Biochemist: The target is the BON domain-containing protein from Rhizobium, and the binder is an 86-residue minibinder made of three helices.
Target sequence: MVFKERTFFGTDPGDVAADQPADLEARVADTLAAMRDIEASDVSVVSRGNTIVLSGFIGSPDEADRAVEAAKSVEGVNEVVNQLTIPEMRN
Starting binder sequence: SNKLKKEIKKFKKIIKKGRKAMRNLKKVLKKMSKKERKKYLKKLLKNFEKTWIELKKLPEEHPEVRQLLITLRIFIFEVLRRLRES

Backbone model:
Amino acid sequence: MVFKERTFFGTDPGDVAADQPADLEARVADTLAAMRDIEASDVSVVSRGNTIVLSGFIGSPDEADRAVEAAKSVEGVNEVVNQLTIPEMRN
Amino acid sequence: SNKLKKEIKKFKKIIKKGRKAMRNLKKVLKKMSKKERKKYLKKLLKNFEKTWIELKKLPEEHPEVRQLLITLRIFIFEVLRRLRES
């Protein structure tokens, strides 16, 4: 986990070591945040069973498509609901 | 409980400020030198890590707490990625 290389202590290491998230939302969030070709900071990730709902804002339709495909690639995801908004299609 | 609702509301405000900072991050970094970018990202990371430690004290089974943790996780991971690249 990237946090354990920093001075991110404050609780038991096991509790802080949620660096390997078992739950679907966290695994999808990590996947999106690792992508260099999208800006994921305005994206919300919610799981409902094995369905991932992506909402919030993303920079372009291409970024949205990449985010959806990346979420689909995560083990345990059966369906992705795309509710992403592109704030102001300026071009 | 009322105490938990109060804490959640507090963290929602903190995360809202963090989201605004992340939304503007590319623009802000573009105006900075390489050294300034690294310093800025380290400061931002320190603030998010502090928030993470405090937020983890709340019950993670609560849906709103889970969402705050997920959002903050995205912020931290994205800042770390940029630090590795800077």

Structural biologist: The structures here are computed models, and every verdict on binding comes from a model's score of the interface, not from a measurement.

Biochemist: Take a variant with two mutations, E49→D and R66→K. Is it a weaker or stronger partner for the target?

Structural biologist: Weaker, it appears from the prediction. In the template, E49 on helix 2 forms a salt bridge with the target's R6 and lies against its F8, while R66 on helix 3 pairs with the target's E25. Both replacements keep their charge, but the new complex is modelled too uncertainly to read their contacts. Aspartate is shorter than glutamate and may not reach R6 as well; the two effects can't be separated. The template stays.

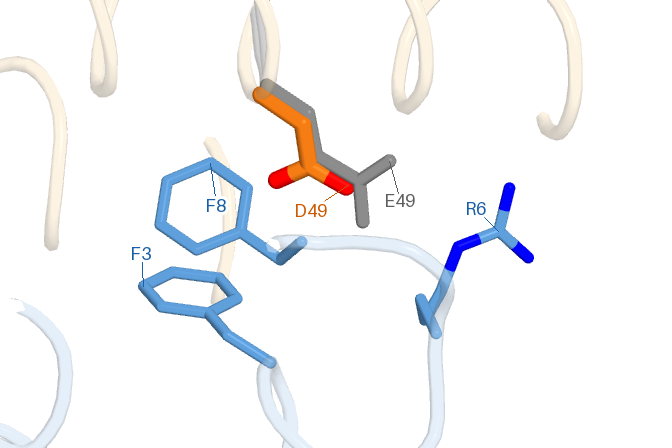
The E49→D mutation, old side chain gray and new one orange, laid onto the earlier pose beside the target's F3, R6 and F8 in blue. In every panel, a dashed line is a polar contact in that particular model; some don't hold up in repeat predictions, and the text doesn't count them.

Biochemist: How would Q67→V together with F77→K change the binder's engagement with the target?

Structural biologist: The prediction is that it weakens engagement. Q67, on helix 3, hydrogen-bonds to the target's E25 and to the backbone of its V45. F77, further along that helix, sits against D30, A33 and A34. The variant's pose is unreliable, so its new contacts are unknown. Valine can't replace the side-chain hydrogen bonds, and lysine puts a charge beside two alanines; either could contribute. The template is unchanged.

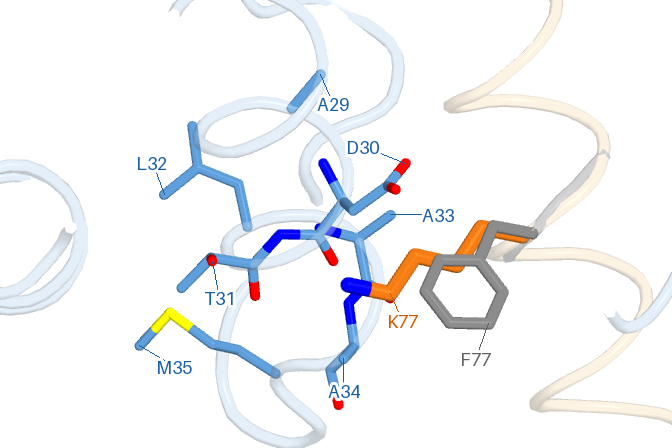
The F77→K mutation laid onto the earlier pose, with the target's A29, D30, T31, L32, A33, A34 and M35.

Biochemist: Describe how the variant with R19→Y and F77→Y binds the target compared with the template.

Structural biologist: It is predicted to bind more weakly than the template. R19, on helix 1, lies against the target's D42, and F77 has the D30, A33 and A34 contacts just described. No trustworthy pose emerges for either tyrosine. One plausible cost is at position 19, where a positive charge near an aspartate is lost, but the pairing of mutations leaves that open. We keep the template.

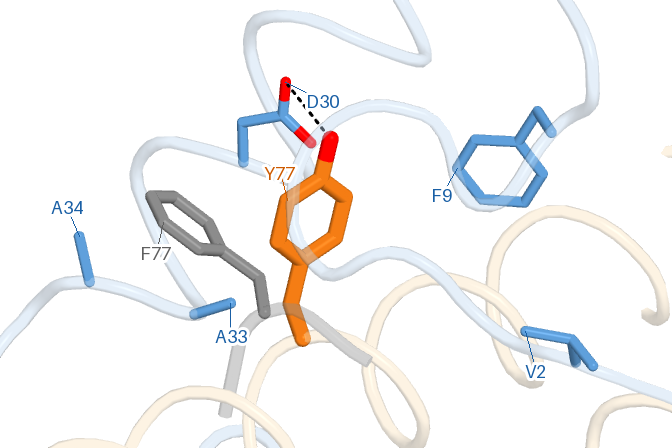
The F77→Y mutation near the target's V2, F9, D30, A33 and A34.

Biochemist: Would F75→Y plus E78→D help or hurt the interaction with the target?

Structural biologist: Hurt, according to the prediction. F75 on helix 3 rests on the target's S41. E78, one turn on, is close to the target's E39, so two negative charges face each other. Aspartate keeps that negative charge, so the mutation offers no obvious relief, and tyrosine adds a hydroxyl to the ring at 75. The modelled interface is too unsure to show which matters. The template carries on as before.

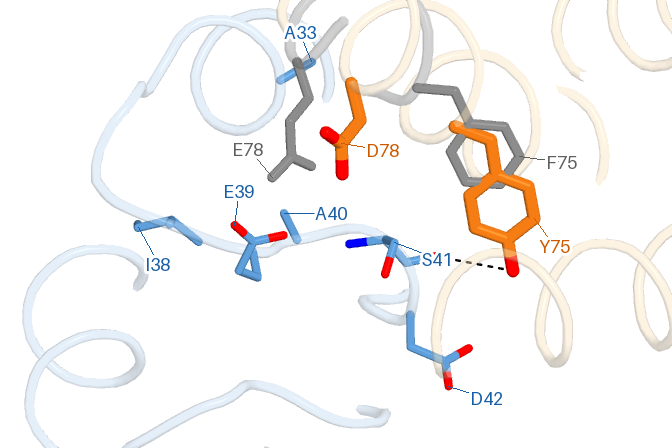
The F75→Y and E78→D mutations with the target's A33, I38, E39, A40, S41 and D42.

Biochemist: Now E49→Q with Q67→H. Is this variant a weaker or stronger partner?

Structural biologist: Weaker, by the model's estimate. Glutamine is about the size of glutamate but has no charge, so the salt bridge to the target's R6 can't form. Histidine at 67 replaces the side chain that hydrogen-bonds to E25 and to V45's backbone. Again the pose is not dependable, and the loss can't be assigned to one site. The variant is dropped.

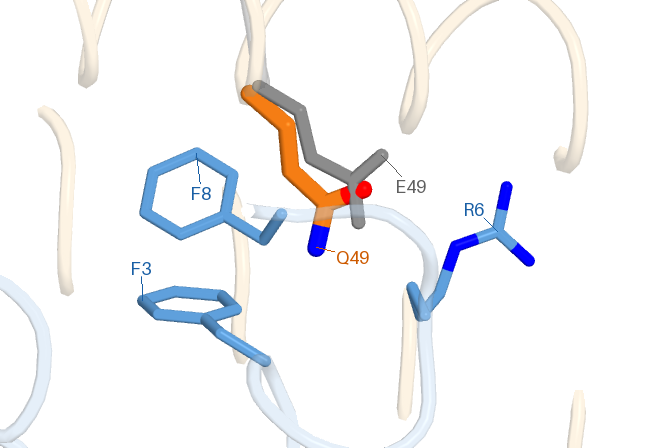
The E49→Q mutation laid onto the earlier pose, with the target's F3, R6 and F8.

Biochemist: How would N47→S and E78→M change engagement with the target?

Structural biologist: It is predicted to strengthen engagement. Residue 47, on helix 2, has no steady target contact before or after. At 78, the glutamate that sat near the target's E39 becomes a methionine lying against A33, A40 and S41. Removing a like-charge clash and adding nonpolar contact is a likely reason, though the mutations came together. F77 also gains contact with F9, and R81 with A34. Both mutations enter the template.

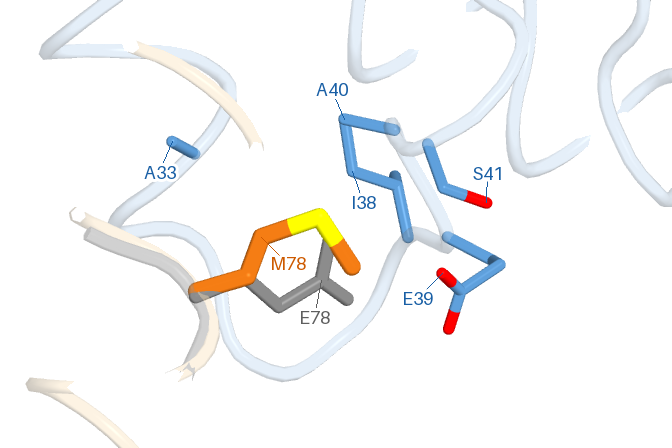
The E78→M mutation with the target's A33, I38, E39, A40 and S41.

Biochemist: On that new template, describe how the G18→L variant binds.

Structural biologist: It is predicted to bind much as the template does. Position 18 is on helix 1 and has no steady contact with the target as glycine or as leucine, which probably explains the indifference. The mutation is not carried forward.

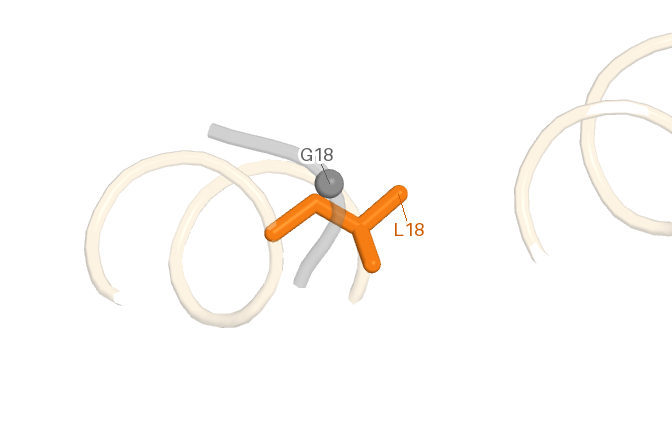
The G18→L mutation, with no target residue close enough to be drawn.

Biochemist: Would M22→H with W52→V help or hurt?

Structural biologist: Hurt, the prediction says. M22 on helix 1 only grazes the target's E39 and S41, and histidine settles on S41. On helix 2, W52 lies against F8; valine touches F8 and F9. Those local contacts don't explain the loss. Elsewhere, I74 loses A33, F77 swaps F9 for A34, and R81 comes near the target's like-charged R36. Valine's smaller surface may also count. The template holds.

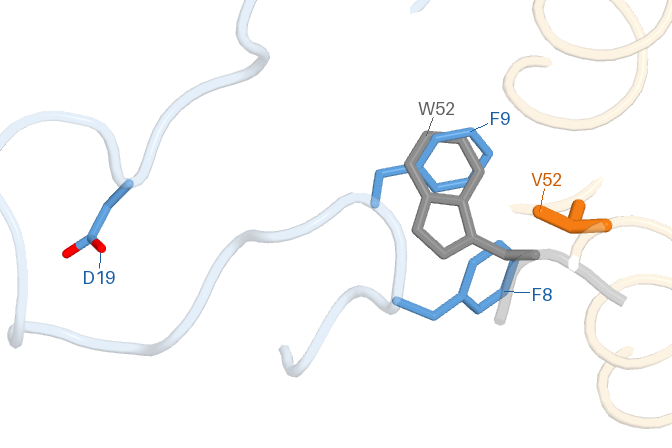
The W52→V mutation with the target's F8, F9 and D19.

Biochemist: Is the K9→R variant a weaker or stronger partner?

Structural biologist: Apparently neither, as predicted. K9 is on helix 1 away from the target, and arginine there keeps the charge and still finds no steady contact. F77 loses its contact with F9 in this model, with no visible penalty. The template is kept.

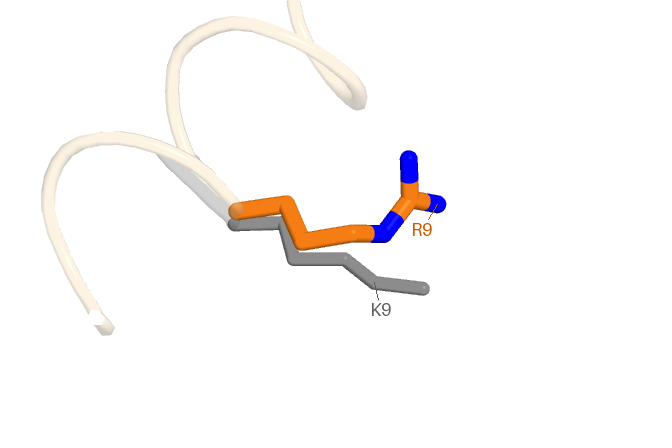
The K9→R mutation, with no target residue close enough to be drawn.

Biochemist: How would R73→L alone change engagement?

Structural biologist: It is predicted to weaken it severely. R73, on helix 3, forms a salt bridge with the target's D30 and also lies against A26. Leucine has no charge to offer D30, the likeliest reason for so large a drop, although the variant's own pose is too uncertain to inspect. Because this mutation stands alone, the loss belongs to it. The template keeps its arginine.

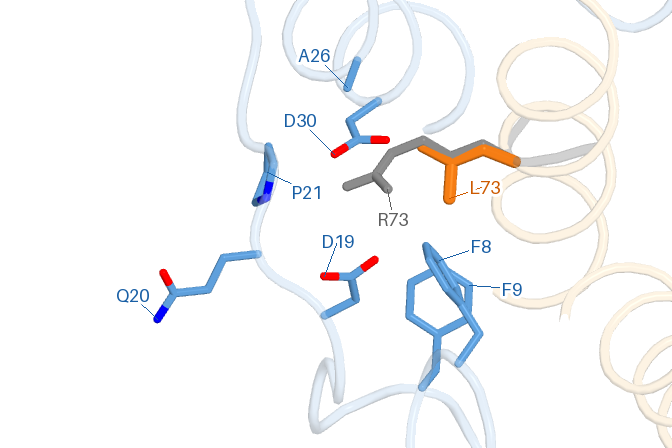
The R73→L mutation laid onto the earlier pose, with the target's F8, F9, D19, Q20, P21, A26 and D30.

Biochemist: Describe how the W52→Y, I53→A variant binds compared with the template.

Structural biologist: More weakly, by prediction. Tyrosine at 52 gives up the tryptophan's contact with F8 and hydrogen-bonds to the target's D19 instead. I53, also on helix 2, has no steady target contact in either form. R73 no longer packs against D30 and hydrogen-bonds to D19's backbone, while F77 trades F9 for A17. Losing aromatic contact with F8 may be part of the cost, but I53→A can't be excluded. The variant is set aside.

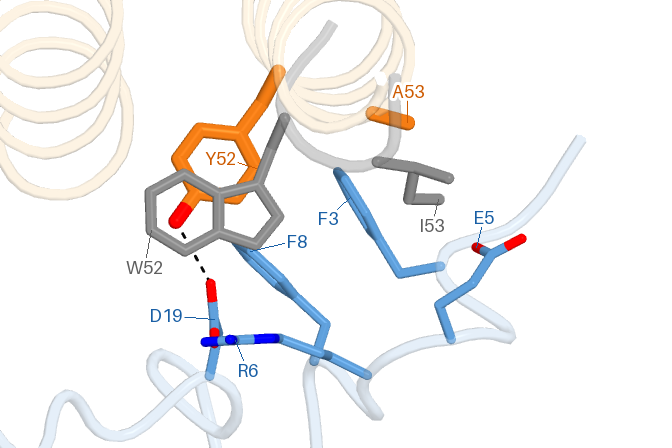
The W52→Y and I53→A mutations with the target's F3, E5, R6, F8 and D19.

Biochemist: Would F77→I, on its own, help or hurt?

Structural biologist: Help, and by a large margin in the prediction. The phenylalanine touches the target's F9, D30 and A33. Isoleucine keeps all three and adds E5 and A34. A smaller, nonpolar side chain may simply fit better beside those alanines. No other mutation shares the credit, and I77 joins the template.

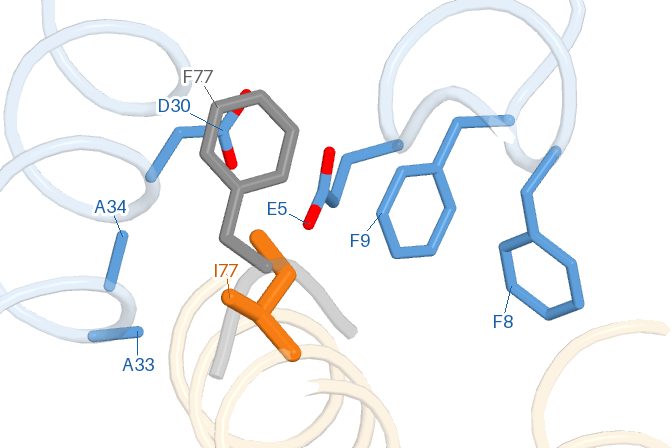
The F77→I mutation with the target's E5, F8, F9, D30, A33 and A34.

Biochemist: With I77 in place, is R19→K plus F75→G a weaker or stronger partner?

Structural biologist: Weaker, it appears from the model. R19 now hydrogen-bonds to the backbone of the target's S41 and lies on D42; lysine scarcely meets either. Glycine at 75 has no side chain to rest on S41. M22 picks up S41 and R23 packs on D42, while I77 loses A34. Less contact around S41 is a reasonable explanation, shared between the two mutations. The template stands.

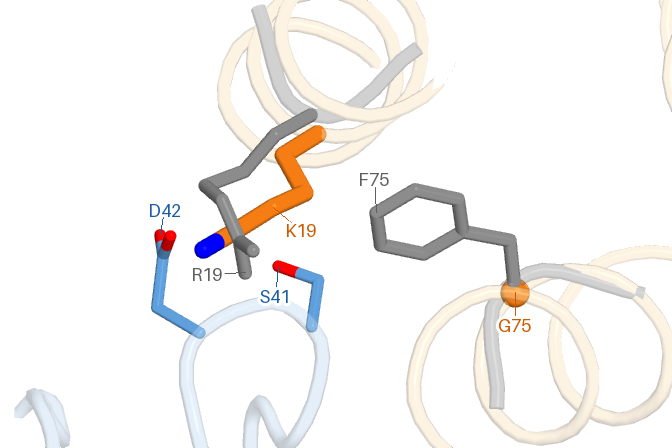
The R19→K and F75→G mutations with the target's S41 and D42.

Biochemist: How would K39→I change engagement?

Structural biologist: The prediction is that it leaves engagement essentially unchanged. Position 39, on helix 2, makes no steady target contact with either side chain, so there is little for the swap to alter at the interface. The template keeps K39.

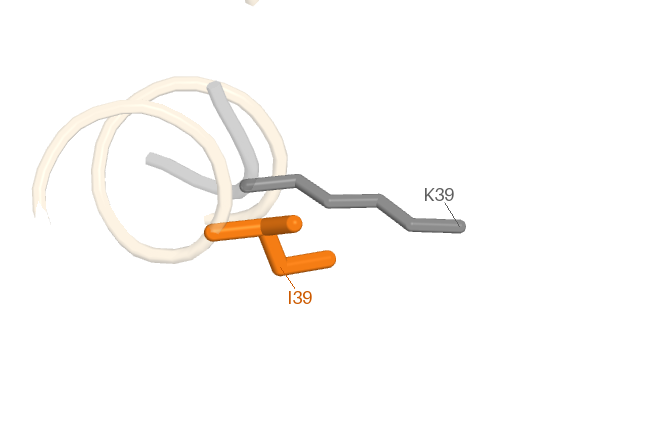
The K39→I mutation, with no target residue close enough to be drawn.

Biochemist: Describe how the V28→T variant binds.

Structural biologist: About as the template does, in the prediction. V28 is on helix 1 with no steady target contact, and threonine has none either. Q67 loses its hydrogen bond to the target's E25 in this model, yet the overall result barely moves. The mutation is not adopted.

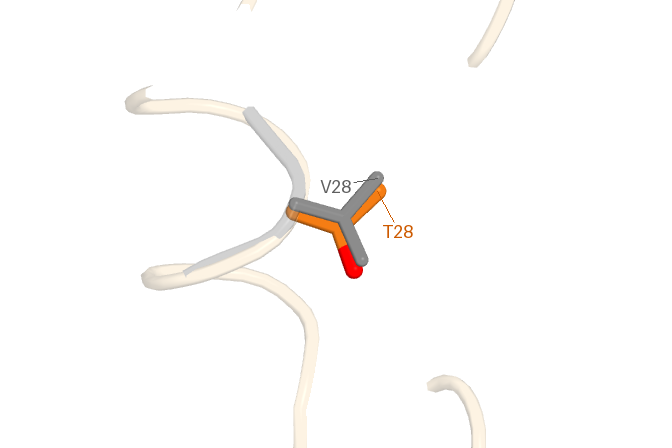
The V28→T mutation, with the old binder laid onto the new pose and no target residue close enough to be drawn.

Biochemist: Would H62→N with I77→G help or hurt?

Structural biologist: Help, the prediction says. Residue 62 is in a loop without steady target contact. At 77, glycine gives up nearly everything isoleucine had, keeping only a faint touch on A33. Q67 loses its bond to E25, and I74 its contact with A33. In return, R81 hydrogen-bonds to A33's backbone and packs on M35. Perhaps the smaller residue leaves room for R81, but the contacts don't settle it, nor do they separate the two mutations. Both are carried forward.

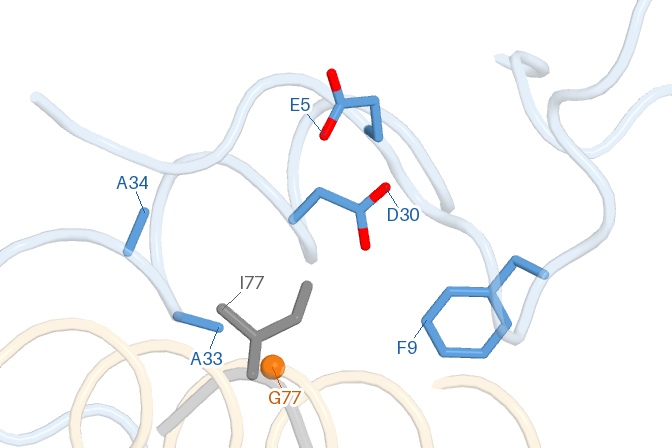
The I77→G mutation with the target's E5, F9, D30, A33 and A34.

Biochemist: And R19→E with R73→W, on this template: a weaker or stronger partner?

Structural biologist: Much weaker, by prediction. R19 has a salt bridge with the target's D42 and a hydrogen bond to S41's backbone; glutamate would set a negative charge against D42. R73 pairs with D30, and tryptophan can't supply that charge. The pose is unreliable and the shares can't be divided, but losing both positive charges is a likely cause. The template stays.

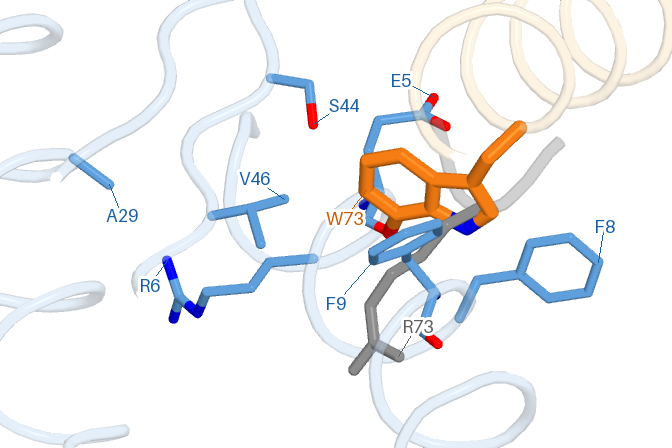
The R73→W mutation with the target's E5, R6, F8, F9, A29, S44 and V46.

Biochemist: So which design comes out best overall?

Structural biologist: The template with N47→S, H62→N, F77→G and E78→M, predicted to be far better than the start.
Best binder sequence: SNKLKKEIKKFKKIIKKGRKAMRNLKKVLKKMSKKERKKYLKKLLKSFEKTWIELKKLPEENPEVRQLLITLRIFIGMVLRRLRES

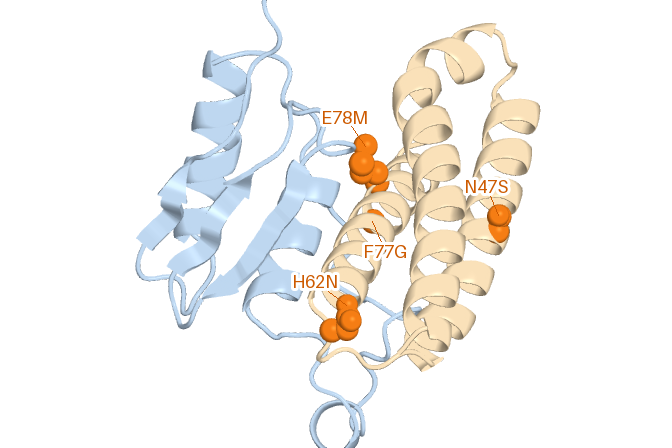
The whole complex, target pale blue and binder pale orange, with the side chains that differ from the start as orange spheres.

Biochemist: What does this target want from a binder?

Structural biologist: The predictions favor positive charge opposite its acidic residues. R73 facing D30 is the clearest case, since leucine alone is very costly. R19 by D42 looks similar: tyrosine, lysine and glutamate all accompany losses, though always beside another mutation. At 78, a nonpolar methionine suits A33, A40 and S41 better than an acid near E39, with N47→S sharing the credit.

At 77, small and nonpolar is favored: isoleucine clearly beats phenylalanine, and glycine does better still alongside H62→N, while lysine and tyrosine appear only in weaker variants. Keeping W52 against F8, F75 on S41 and E49 near R6 and F8 is sensible, but every test there was paired. Q67 is less certain, because its bond to E25 disappears in the best design. Avoid removing the arginines that face acids or placing acids near E39 and D42, and don't expect much from single swaps at 9, 18, 28 or 39, which don't reach the target.